Engineer: The target is a phage protein from Gammaproteobacteria: MKAQAYPPSVIRKGAVLYAALYYISDDDKAKVEVTEWIVRSIQKRRNSTSDQRYVNLAQKLDGITWGKRSRKNGDFGWLPSIPSWCLKQFREGGELPFGVYTTRLAALKFAKVSLQEEVQYCEAELKKAQTAEDTQELQEELAENQRLLKAAGAMVKREQNKKKRG

The starting minibinder is: MSRKERIIKILKLALIVLKNPSKLARRIIEKGEENPKQAIRDIKKIIKKAGVEVELDQDELFRILDFVLFLFKVQNGEAKPEEYDFSFME

Structure prediction before any mutation:
């Protein structure tokens, strides 16, 4: 998948970028959600001789428990305790991080393509499976990915319709 | 449970996940940063299949995921073991 081309002016402190999250919930429902990624800062790396600036993103998340703040910091939402997958960085003017896009629709389309690839992978691996256990595991993974793909397709169509009708 | 015991608990469970030869373990390694909610579901499946009876809240599951992904980078020479930040357990 090629990186998204984007106007540089879109990237400024406070800008919102988009990715998609997909999973099977605890109550066995296929879920596809658009996640928001906020530009928190654009700055040089400390201790670098380069003038290159980097864009720092933080994921805007519901339902994820942040680590406990240390007494020294006193702040809610410790930076040292934030899981690595809630933070992303990219070169100013460079490619957006993998799976991150400037629109909700592009993020959803990428999720759909990713799930199509997972389905194809599972199907290919099933042809090579050597044990009943591997076959069963791959069949379960395939079924989950097919449900997620259907959900992602529905989300893409819903997002496309919003833009047409306003 | 003490902080040390909680760290050991998370480490032992992460090793069970990392050493698991299944396709679920592959998905965790390859997609866990992009799909952390799916990855913690896969982690629960692996731990249950290993016969380990343990109560884990969502924060502990995310910490296991974080440590699994770090250890994989160490195995591939992409990180050093001393670089892991355990501050979340202080």
């Amino acid at each position: 998948m090629k990186a998204q081309a984007y106007p540089p002016s879109v990237i400024r402190k406070g800008a919102v970028l988009y990715a998609a999250l997909y999973y099977i919930s605890d109550d066995d429902k296929a879920k596809v959600e658009v996640t928001e990624w906020i530009v928190r800062s654009i700055q040089k790396r400390r201790n670098s001789t380069s003038d290159q600036r980097y864009v720092n993103l933080a994921q805007k998340l519901d339902g994820i428990t942040w680590g406990k703040r240390s007494r020294k910091n006193g702040d809610f939402g410790w930076l040292p305790s934030i899981p690595s997958w809630c933070l992303k960085q990219f070169r100013e003017g460079g490619e957006l991080p993998f799976g991150v896009y400037t629109t909700r629709l592009a993020a959803l389309k990428f999720a759909k393509v990713s799930l199509q690839e997972e389905v194809q992978y599972c199907e290919a691996e099933l042809k090579k499976a050597q044990t009943a256990e591997d076959t069963q595991e791959l069949q379960e993974e395939l079924a989950e990915n097919q449900r997620l793909l259907k959900a992602a397709g529905a989300m893409v169509k819903r997002e496309q319709n919003k833009k047409k009708r306003g | 449970m003490s902080r040390k015991e909680r760290i050991i608990k998370i480490l032992k469970l992460a090793l069970i996940v990392l050493k698991n030869p299944s396709k679920l373990a592959r998905r965790i390694i390859e997609k866990g940063e992009e799909n952390p909610k799916q990855a913690i579901r896969d982690i629960k499946k692996i731990i249950k299949k290993a016969g380990v009876e343990v109560e884990l809240d969502q924060d502990e599951l995310f910490r296991i995921l974080d440590f699994v992904l770090f250890l994989f980078k160490v195995q591939n020479g992409e990180a050093k073991p001393e670089e892991y930040d355990f501050s979340f357990m202080e």

Analyst: Every structure and outcome here is a computed prediction, with no experimental measurement behind it.

Engineer: Might the binder's F62Y variant be expected to bind the target more poorly?

Analyst: No; predicted binding is similar, so the starting design remains the template. In the binder's fourth helix, Phe62 rests against the target's Trp85. Tyrosine keeps that contact and also reaches target Leu61 and Ile64, while binder Arg41 loses its salt bridge to target Asp28. The gain and loss may offset each other.

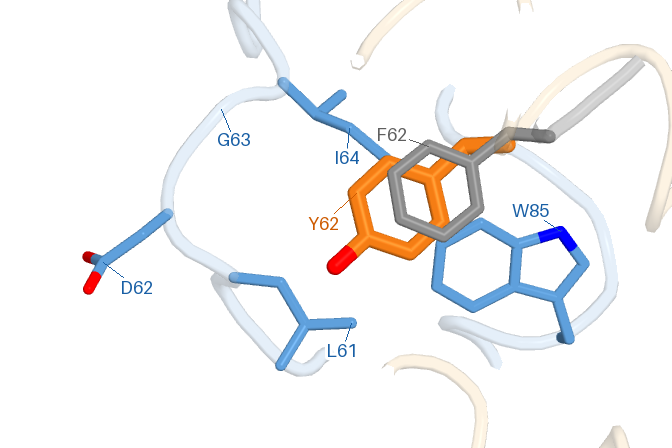
F62Y is shown with the old side chain in gray, the new one in orange, and target residues including Leu61, Ile64 and Trp85 in blue. Each close-up shows one of several predicted models, with close polar atoms joined by dashes; the text counts only contacts that most of the models share.

Engineer: What does E34R do to binding?

Analyst: Nothing notable; modelled binding holds steady, and the template is unchanged. The pose shifts, but glutamate and arginine at this second-helix position both lie against target Phe98. That suggests the contact depends little on charge.

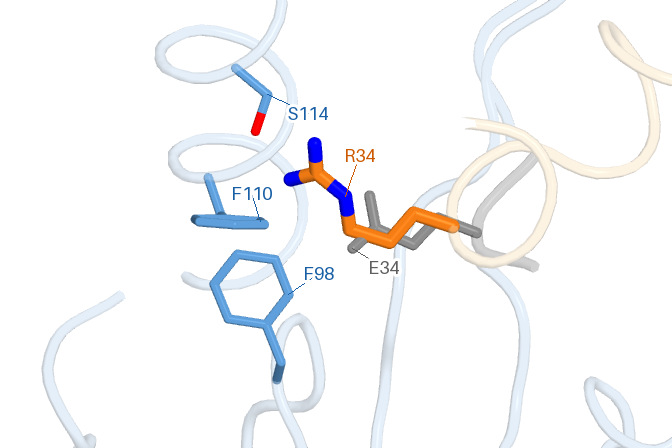
E34R is shown near target Phe98, Phe110 and Ser114.

Engineer: If we introduce R41D, should we expect the binder to improve?

Analyst: No, expect a steep decline. From the binder's third helix, Arg41 touches target Ile24, hydrogen-bonds to the Ser25 backbone and forms salt bridges with Asp28 and Glu144. The aspartate variant has no reliable predicted placement. A short, negative side chain probably loses those links and is repelled by the acidic surroundings. Arginine stays.

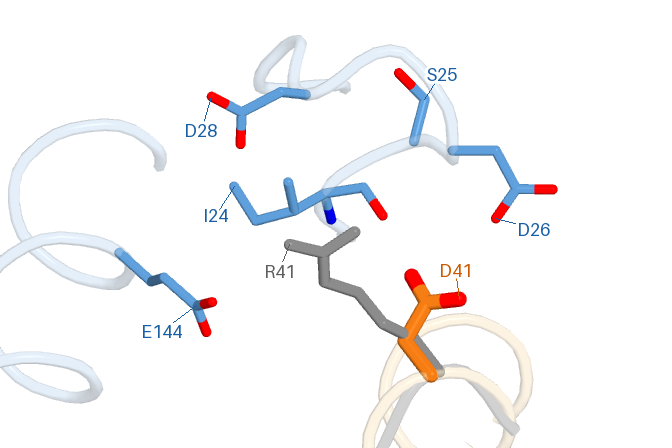
R41D is laid onto the earlier design's pose, beside target Ile24, Ser25, Asp26, Asp28 and Glu144.

Engineer: Does the L65V variant bind more tightly or more loosely than the template?

Analyst: More loosely, by prediction, so leucine stays. Binder Leu65, in the fourth helix, only grazes target Trp85, and with valine the binding arrangement becomes uncertain. So light a contact hardly explains the decline; valine's branching near the backbone may suit the helix less well.

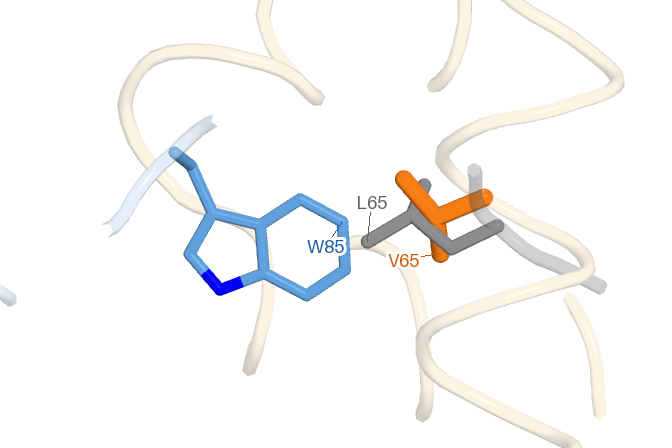
L65V is shown beside target Trp85.

Engineer: Does N35W hurt binding?

Analyst: Yes, it hurts predicted binding badly and is left out. Asn35, in the loop between the binder's second and third helices, nestles against target Tyr22 and hydrogen-bonds to both its backbone and its side chain. With tryptophan, no dependable complex emerges. The bulky ring probably cannot fit there or reproduce the small amide's bonds.

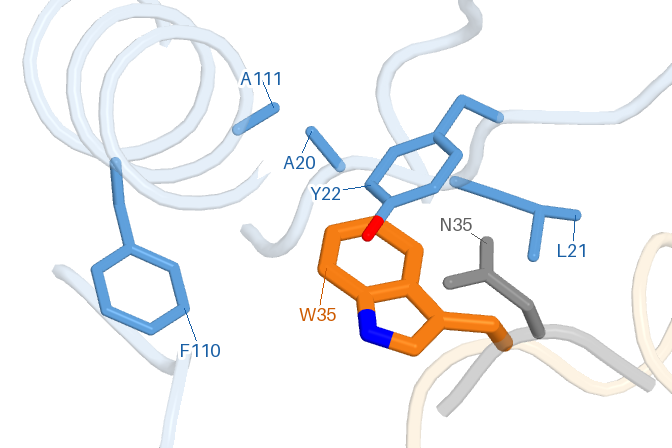
N35W is shown with target Ala20, Leu21, Tyr22 and Phe110.

Engineer: Might R63N be expected to weaken binding?

Analyst: Yes, much poorer binding is expected, so the template keeps arginine. Arg63, in the binder's fourth helix, merely brushes target Ser81 and Pro83, yet the asparagine variant cannot be placed with confidence. The contacts don't account for a loss this large.

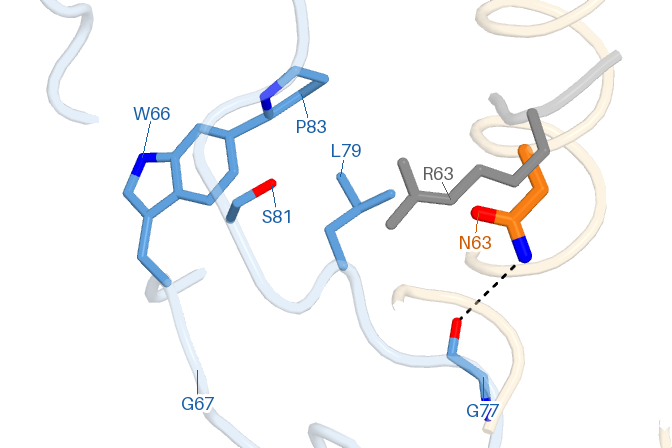
R63N is shown near target Trp66, Leu79, Ser81 and Pro83.

Engineer: What effect does D59L have?

Analyst: It strengthens predicted binding and joins the template. Neither residue at this fourth-helix position touches the target consistently, so the benefit appears indirect. Binder Gln58 gains a hydrogen bond to the target's Asp62 backbone, binder Asp66 gains one to target Trp85, and binder Phe88 settles against target Pro83. Binder Arg41 loses its bridge to target Asp28. Leucine may subtly change how the helix sits.

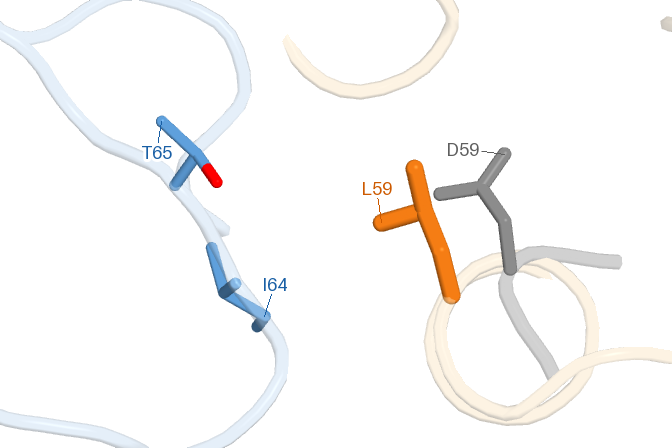
D59L is shown with target Ile64 and Thr65.

Engineer: If we put F62Y into this template, should we expect an improvement?

Analyst: Yes, a large improvement is expected, and it is carried forward. Binder Phe62 now meets target Ile64 and Trp85, and tyrosine adds Leu61. Elsewhere, binder Glu34 trades its contact with target Phe98 for a salt bridge to target Lys88, and binder Arg41 gains a hydrogen bond to the target's Ser25 backbone. Tyrosine touches the same three residues without benefit in the starting design, so its value seems to depend on D59L.

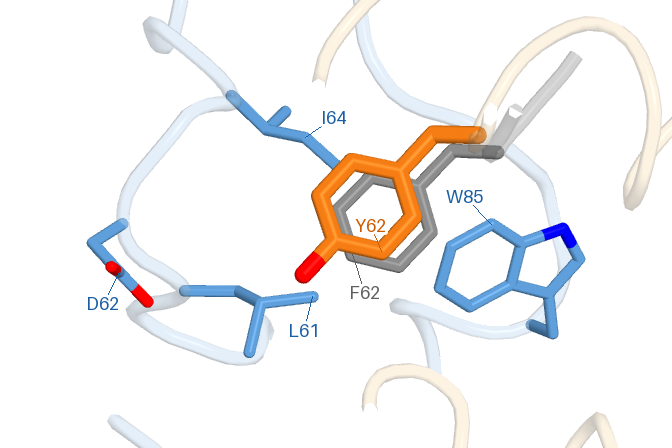
F62Y is shown among target Leu61, Asp62, Ile64 and Trp85.

Engineer: Does S87M make binding tighter or looser?

Analyst: Neither; the variant is predicted to bind about as well, and serine stays. Ser87, in a loop near the binder's end, contacts target Pro80 and hydrogen-bonds to its backbone. Methionine keeps only the packing, which suggests the bond is dispensable or that the larger nonpolar surface compensates.

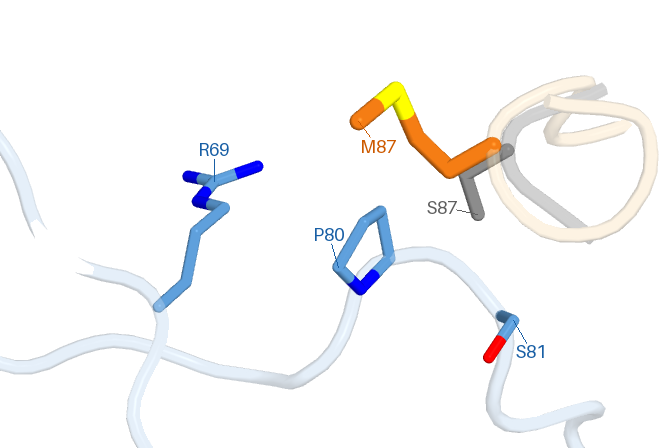
S87M is shown near target Arg69, Pro80 and Ser81.

Engineer: Is F88L harmful to binding?

Analyst: Yes, computed binding suffers greatly, so it is dropped. In that same binder loop, Phe88 spans target Ile64, Ser81, Ile82 and Pro83, whereas leucine reaches only Ser81 and Pro83. Binder Arg41 also swaps its bond to the target's Ser25 backbone for a bridge to Glu144. Leucine is hydrophobic too, but apparently cannot cover this patch as the flat ring does.

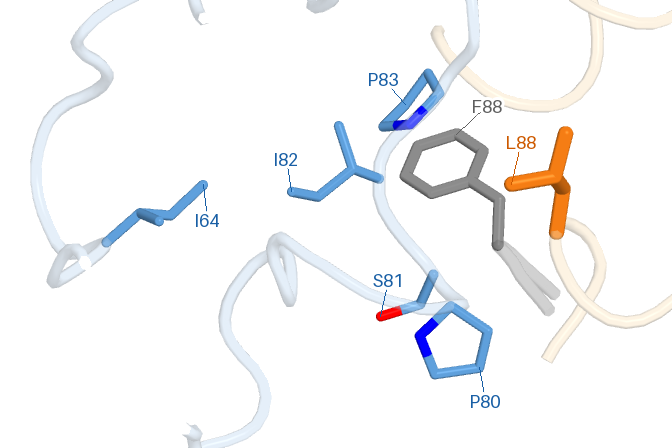
F88L is shown with target Ile64, Ser81, Ile82 and Pro83.

Engineer: Might the F88W variant bind more poorly than the template?

Analyst: Yes, poorer binding is expected, and phenylalanine stays. Of its four target partners, tryptophan retains only Pro83, while binder Glu34 returns to target Phe98. With both a smaller side chain and a larger ring faring worse, the site seems to select for phenylalanine's shape.

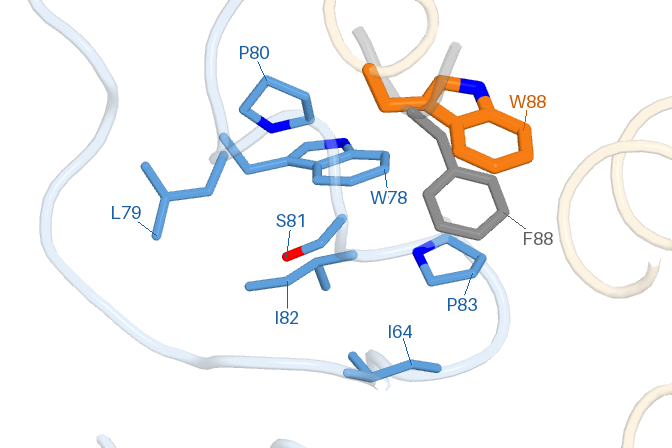
F88W is shown beside target Ile64 and the stretch from Trp78 to Pro83.

Engineer: What does I10L/K23R/Q38R do to binding?

Analyst: It strengthens modelled binding, and all three mutations enter the template. Position 10, in the binder's first helix, makes no lasting target contact either way. In the second helix, Lys23 lies against target Glu137 and Leu138; arginine keeps both, adding a salt bridge to Glu141 and a hydrogen bond from its own backbone to Glu137. In the third helix, binder Gln38 touches only target Tyr23, whereas arginine also meets Tyr22, bridges to Glu118 and Glu144, and hydrogen-bonds to Asn145.

Binder Asn35 and Arg41 gain packing with target Leu21 and Tyr23, respectively. Against that, the links to target Lys88 and Ser25 disappear, and binder Asp42 comes close to the like charge of target Glu144. Long, positive side chains plausibly suit this acidic helical surface, but no single mutation can be credited.

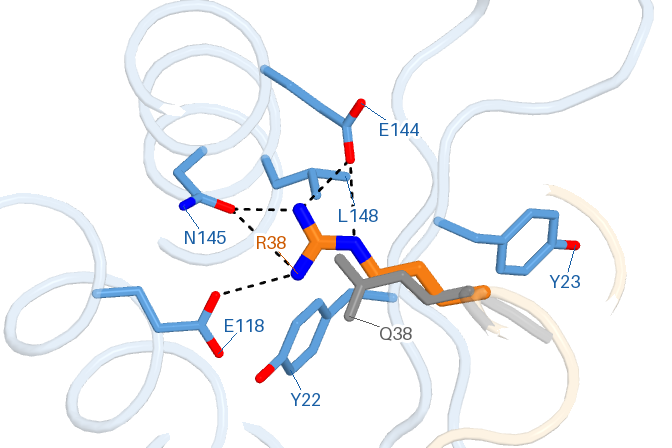
Q38R is shown with target Tyr22, Tyr23, Glu118, Glu144 and Asn145.

Engineer: If we introduce L69D, should the binder improve?

Analyst: No, expect a decline, so leucine stays. Leu69, in the binder's fourth helix, leans on target Trp85, while aspartate just skims Ser84. Binder Phe88 also loses target Ile64 and Pro83, and binder Arg23 loses its backbone bond to target Glu137. A charged group is probably a poor substitute for nonpolar cover on the tryptophan.

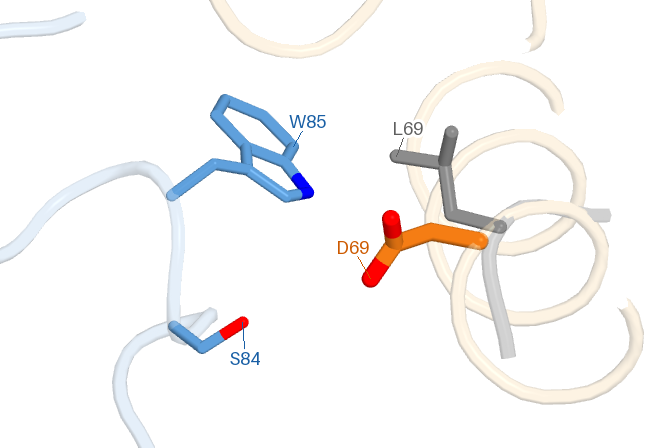
L69D is shown beside target Ser84 and Trp85.

Engineer: Does the R38M/Y62L/F88M variant hold the target more tightly or more loosely?

Analyst: Far more loosely, by prediction, and none of the three is kept. Binder Met38 contacts target Tyr23, Ile24 and Leu148 but lacks arginine's salt bridges and hydrogen bond. Binder Leu62 keeps target Trp85 while losing Leu61 and Ile64. Binder Met88 gives up target Ile64 and Pro83 for glancing contact with Pro80, Ser81 and Ile82. Packing also rearranges around binder Asn35, Pro36 and Arg41. Lost charge pairing and lost aromatic packing may both matter, though their shares can't be separated.

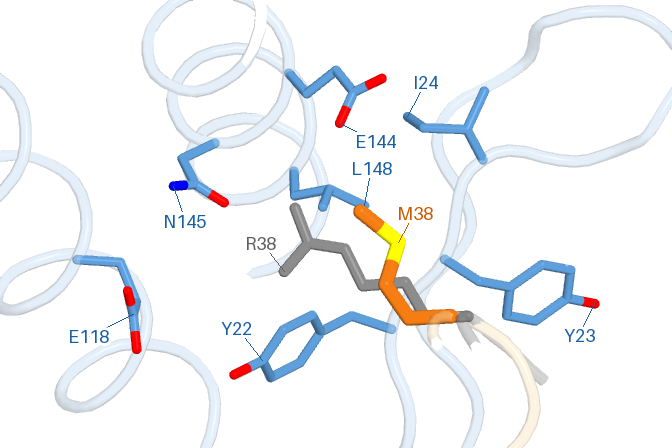
R38M is shown with target Tyr23, Ile24, Glu118, Glu144 and Leu148.

Engineer: Does K37L hurt binding?

Analyst: No, predicted binding is essentially unchanged, and the template keeps lysine. From the binder's third helix, Lys37 lies along target Leu21, Tyr23 and Leu61 and forms salt bridges with target Glu33 and Asp62. Leucine touches target Leu21, Tyr23 and Glu33, with neither bridge. Binder Pro36 gains contact with target Leu21, and binder Arg41 loses a bridge to target Asp26. Packing may matter more than charge at position 37.

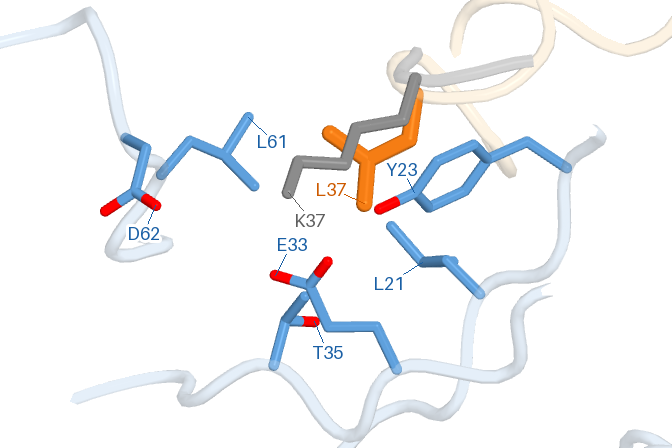
K37L is shown among target Leu21, Tyr23, Glu33, Leu61 and Asp62.

Engineer: Which design ranks best overall?

Analyst: The I10L/K23R/Q38R/D59L/F62Y variant, which has a confidently modelled interface and is predicted to bind far better than the start: MSRKERIIKLLKLALIVLKNPSRLARRIIEKGEENPKRAIRDIKKIIKKAGVEVELDQLELYRILDFVLFLFKVQNGEAKPEEYDFSFME

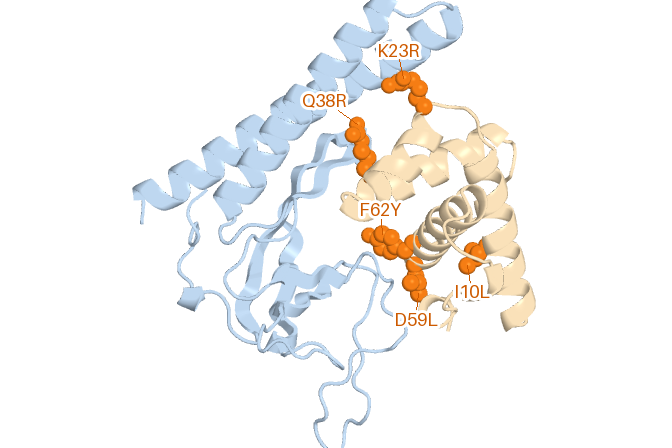
The whole final complex is shown with the target in pale blue, the binder in pale orange, and side chains that differ from the start as orange spheres.

Engineer: What does this target want from a binder?

Analyst: The predictions favor well-fitted aromatic and nonpolar side chains against the target loops bearing Leu61, Ile64, Pro83 and Trp85. On the binder, that means phenylalanine at 88, leucines at 65 and 69, and tyrosine at 62 together with leucine at 59. Beside the target's Tyr22 strand, they favor a compact hydrogen-bonding asparagine at binder position 35. Facing the target's acidic residues, they favor arginine at 41, and arginines at 23 and 38 as part of a combined change. Binder Arg63 is worth keeping despite its faint contacts, while positions 34, 37 and 87 tolerate the substitutions tried.

They argue against negative charge at 41 or 69, a bulky ring at 35, valine at 65, and either shrinking or enlarging the side chain at 88.